Substitutions in a minibinder against an actinomycete flavin reductase

This site on flavin reductase from Actinomycetes poses a problem of mixed chemistry. Its strands and loops place nonpolar isoleucine, leucine and proline side chains beside a glutamate, histidines and exposed backbone groups. A binder has to cover the nonpolar surface while compensating any polar group that it cuts off from water. All structures and binding effects described here are computed, and none comes from a laboratory measurement.

Target sequence: MTRHSTGLTDRTPPRPPAAAAAGPGPAGTADFTHPDQARQALRRLASGVTVLTVNRDGLRHGTTASAVVALSRDPLVLGVGLSPTSTFATLVRRAGSFSVNVLSAAQSDTAHSFADPHRPLGDAQFASYEWITDPLSGAPLLEGCLSHMSCRVLGWHQVGDHDLLLAEVTGGAHRPDIPLLSFAGRVHTAALTPAPVPQATMPAPSHSEVS

Starting minibinder, 94 residues: SIDEEDEKILAANLFEFFKKMSKAKSEKEADKILEQFYKDLVKDMPSKSKAKSIFKKNRKKIKKDGKFAKKQYGSDSSFQKSFAKRFAKALMKQ

The binder meets the site with its third and fourth helices. Each trial makes one substitution in the parent sequence, meaning the best design up to that point, and is judged against it.

1. R86A replaces an arginine in the binder's fourth helix that lies against target Pro135, Leu136 and Gly171. The substitution is expected to help, and it enters the parent sequence. Alanine gives up Gly171 but still meets Pro135 and Leu136. A methyl group probably serves this nonpolar patch without the cost of confining a long, charged side chain, and alanine also suits a helix.

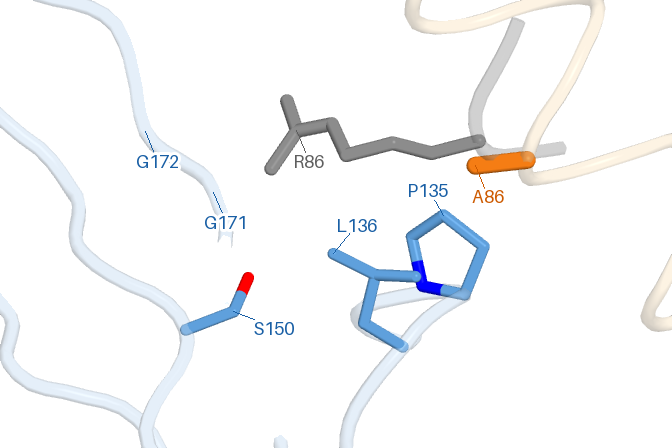
R86A, with the old side chain in gray, the new one in orange, and target residues including Pro135, Leu136 and Gly171 in blue. Only one of the repeated predictions is pictured each time, with dashes for its possible hydrogen bonds; the text follows the consensus of the predictions, so the two can differ.

2. S47N changes a binder loop serine that has no lasting contact with the target. This is expected to help and is carried forward. Asn47 makes no stable contact either, although binder Tyr73 gains a hydrogen bond to the backbone of target Ala173. The contacts at position 47 do not explain the result.

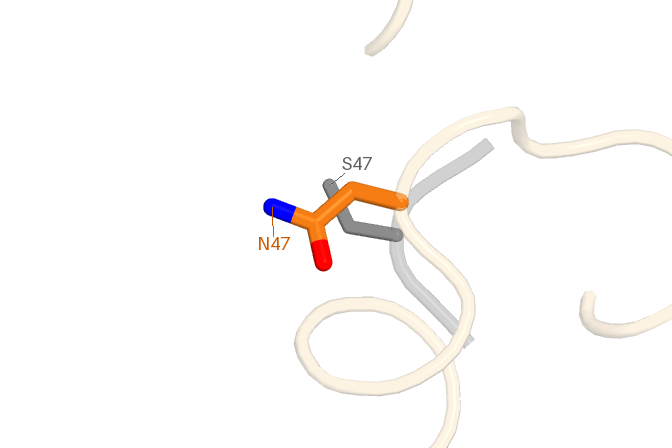
S47N, with no target residue near enough to be drawn.

3. F68M alters the third-helix phenylalanine that sits among target Trp131, Ile132, Leu141, Leu142, Glu143 and His148. Methionine is expected to hurt badly, so Phe68 stays. The variant cannot be placed reliably on the target, which leaves no new contacts to read. A flexible chain plausibly fails to fill the space that the flat phenyl ring occupies.

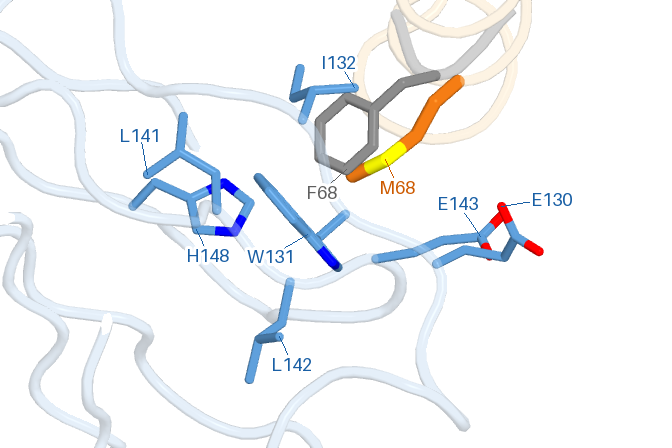
F68M among target residues including Trp131, Ile132, Leu141, Leu142 and His148.

4. F68Y adds a hydroxyl to the same ring, whose target neighbors include Leu141, Leu142 and His148. It is expected to hurt severely and is set aside. Again the binding pose is uncertain. The hydroxyl may lack room or a hydrogen-bond partner, and together with the methionine result this suggests a close fit to phenylalanine that aromatic or nonpolar character alone cannot reproduce.

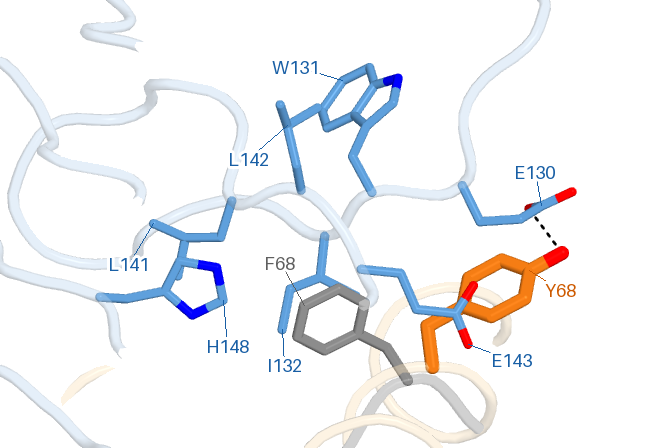
F68Y with nearby target residues including Ile132, Leu141, Leu142, Glu143 and His148.

5. F87L exchanges a fourth-helix phenylalanine that only grazes target Pro135. Leucine is expected to help, and it joins Ala86 and Asn47 in the parent sequence. Leu87 rests more fully against Pro135. Its shorter, branched side chain seems to fit beside the proline more easily than the rigid ring does.

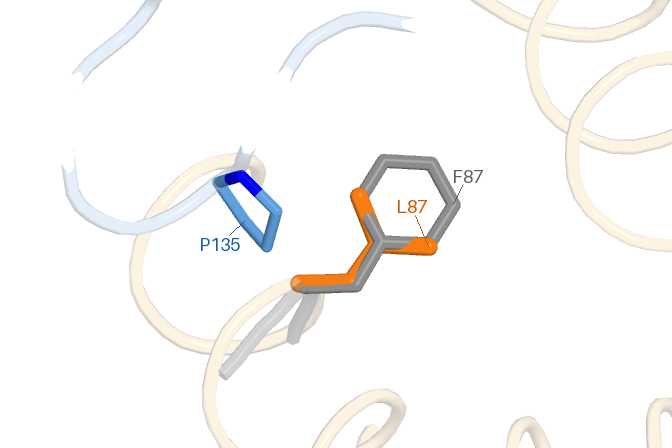
F87L beside target Pro135.

6. D65R reverses the charge of a third-helix aspartate that, in the current parent sequence, just brushes target Ile132. The reversal is expected to hurt greatly, and Asp65 is retained. Arg65 lies against Ile132 and hydrogen-bonds to the backbone of target Thr133, so the contacts do not account for the loss. One possibility is that another positive charge is unfavorable in an already lysine-rich helix.

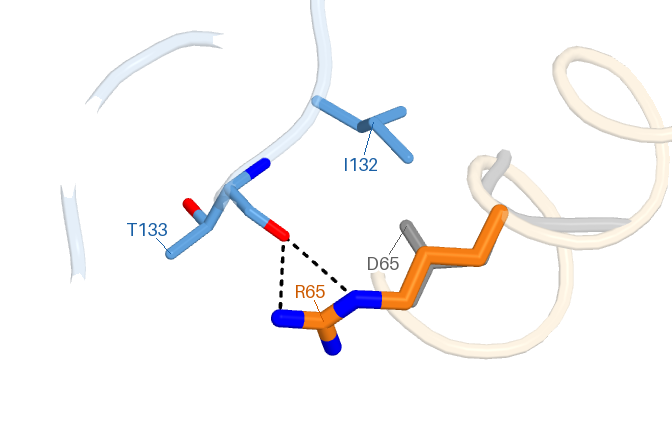
D65R near target Ile132 and Thr133.

7. Y73S shrinks a third-helix tyrosine that spans target His148, Ala173, His174 and Arg175, with hydrogen bonds to the His148 side chain and the backbones of His148 and Ala173. Serine is expected to hurt a great deal and is not kept. No dependable pose emerges for this variant. Serine has a hydroxyl too, but presumably can neither reach the same partners nor cover the surface beneath the ring.

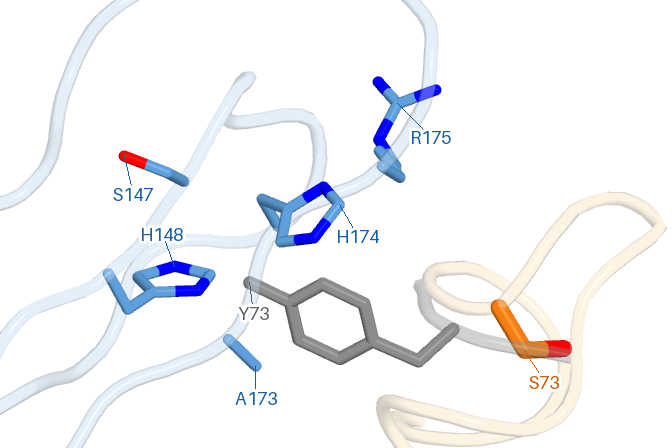
Y73S with target Ser147, His148, Ala173, His174 and Arg175.

8. K71Y replaces a third-helix lysine that runs alongside target Glu143 and forms a salt bridge with it. The substitution is expected to hurt, leaving the parent sequence as it is. Tyr71 still touches Glu143, but the salt bridge is gone. Contact with this acidic loop residue appears to be worth more when it includes an opposite charge.

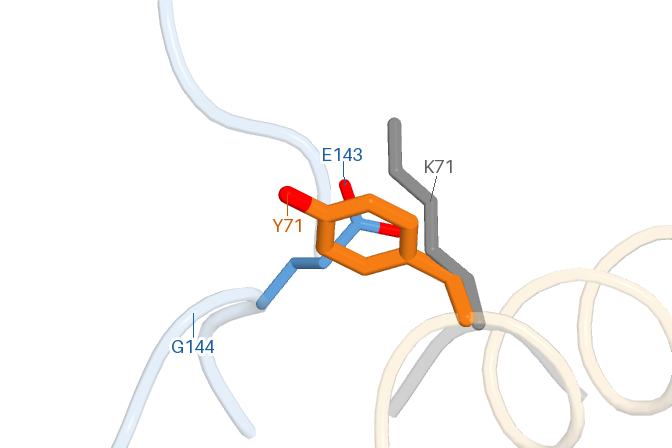
K71Y beside target Glu143 and Gly144.

9. K64I changes a third-helix lysine that hydrogen-bonds to the backbone of target Trp131 and leans on Ile132. Isoleucine is expected to hurt sharply, so Lys64 remains. Ile64 makes only glancing contact with those two residues and has no hydrogen bond to them. Lysine probably suits this strand because its methylene chain covers Ile132 while its amine reaches a backbone carbonyl.

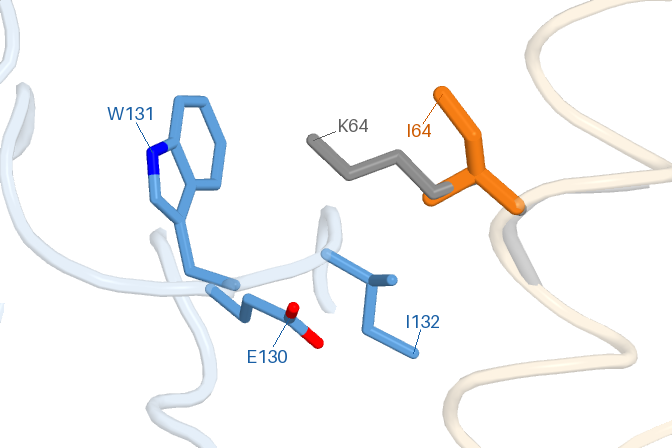
K64I near target Glu130, Trp131 and Ile132.

10. Q72M swaps out a third-helix glutamine that hydrogen-bonds to the backbones of target Gly144 and Cys145 and touches His148. This is expected to hurt and is not adopted. Met72 lies along target Glu143, Gly144 and Cys145, without the hydrogen bonds or the His148 contact. Since the two side chains are similar in size, the missing amide is the likely cause.

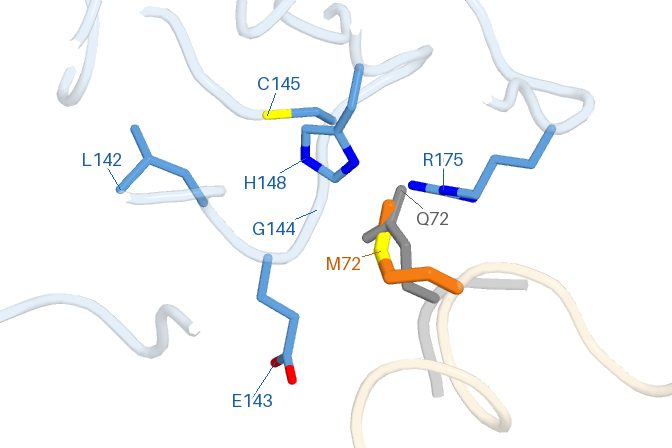
Q72M with target residues including Glu143, Gly144, Cys145 and His148.

11. Q72W puts an indole in place of the same glutamine, the partner of the target backbone at Gly144 and Cys145. Tryptophan is expected to hurt heavily, and Gln72 stays. The variant has no trustworthy placement on the target. Like methionine it lacks the amide, and its bulk may also keep the helix from settling against the loop.

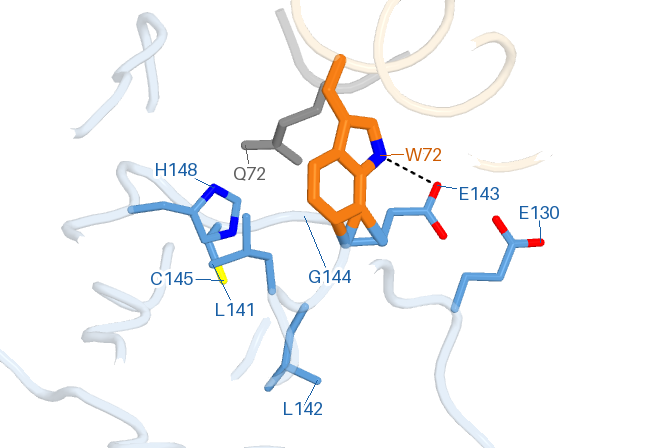
Q72W among target residues including Leu142, Glu143, Gly144, Cys145 and His148.

12. Y73L returns to the binder tyrosine that hydrogen-bonds to target His148 and Ala173 and extends over His174 and Arg175. The change is expected to hurt badly and is dropped. Leu73 keeps only a nonpolar contact with Ala173, and a new contact between binder Phe79 and target Gly172 does not compensate. Read with the serine result, this suggests that the position needs ring and hydroxyl together.

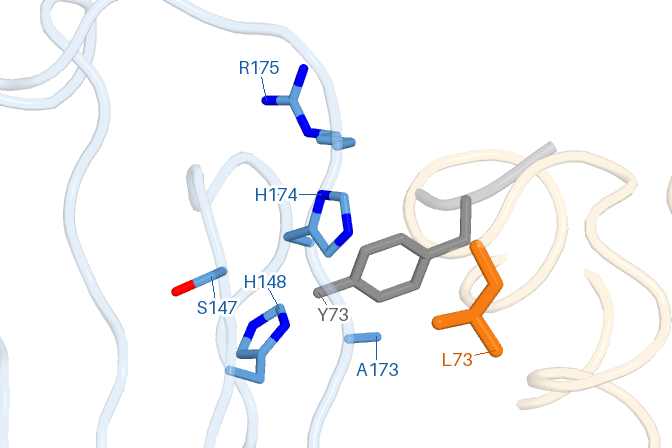
Y73L with target Ser147, His148, Ala173, His174 and Arg175.

13. F83I replaces the fourth-helix phenylalanine that rests on target Ile132 and Pro135. Isoleucine is expected to hurt severely, so the parent sequence keeps Phe83. Ile83 touches the same two residues, and the contacts therefore leave the result unexplained. The ring may fill the gap between binder and target more completely, or support the binder's own helices.

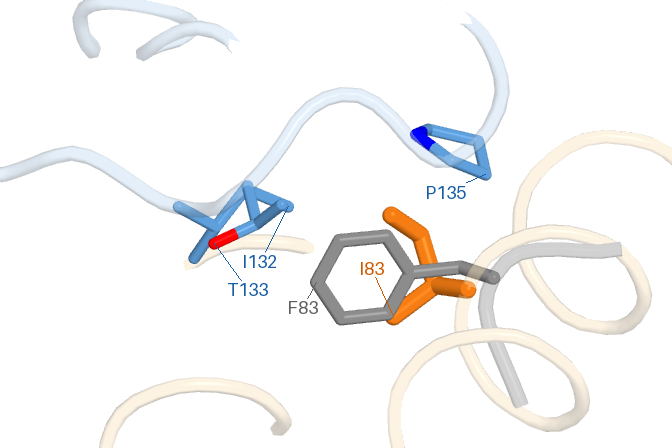
F83I near target Ile132, Thr133 and Pro135, with the old binder superimposed on the new pose.

14. F79I alters another fourth-helix phenylalanine, this one in contact with target Ala173. It is expected to hurt and is not carried forward. Ile79 still meets Ala173, but binder Tyr73 loses its packing against target His148 and His174 and its hydrogen bond to the Ala173 backbone. Phe79 therefore seems to act partly as a brace for Tyr73.

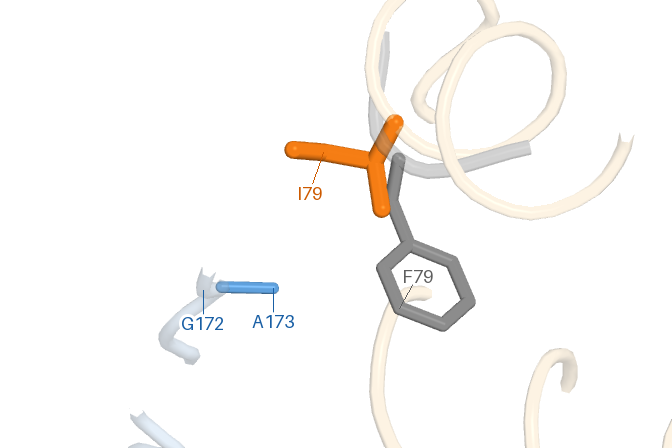
F79I beside target Gly172 and Ala173.

15. F83V places valine at the binder position where phenylalanine covers target Ile132 and Pro135. This substitution is expected to hurt greatly, and Phe83 is retained. Val83 keeps both partners, but binder Phe79 trades target Ala173 for Ile132, binder Lys64 loses Ile132, and binder Phe68 loses target His148. Both valine and isoleucine are smaller and beta-branched, so the ring may be needed to seat the helices on the site.

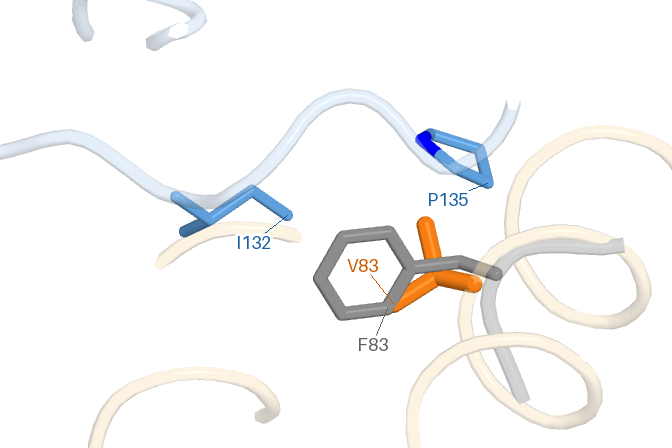
F83V near target Ile132 and Pro135, with the old binder superimposed on the new pose.

The best design overall carries S47N, R86A and F87L. It is predicted to be a far better binder than the starting design, and its interface is modelled with confidence.

Final sequence: SIDEEDEKILAANLFEFFKKMSKAKSEKEADKILEQFYKDLVKDMPNKSKAKSIFKKNRKKIKKDGKFAKKQYGSDSSFQKSFAKALAKALMKQ

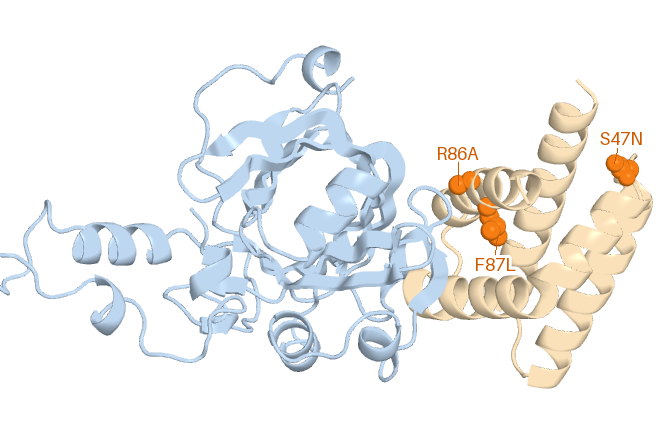
The final complex, with the target in pale blue, the binder in pale orange, and the side chains changed by S47N, R86A and F87L as orange spheres.

The predictions favor a third helix with two specific aromatic residues: Phe68 against target Ile132, Leu141, Leu142, Glu143 and His148, and Tyr73 across target His148 and Ala173 to Arg175. Around them they favor polar side chains with defined partners. Binder Lys64 reaches the target backbone at Trp131, binder Gln72 reaches it at Gly144 and Cys145, and binder Lys71 pairs with target Glu143.

On the fourth helix, the predictions favor phenylalanine at binder positions 79 and 83, and compact nonpolar side chains, Ala86 and Leu87, against the target's Pro135 loop. Binder Asn47 is also favored, for no clear structural reason. They argue against methionine or tyrosine at binder position 68, smaller side chains at 73, 79 or 83, arginine at 65, and trading the hydrogen bonds or salt bridge at 64, 71 and 72 for nonpolar contact.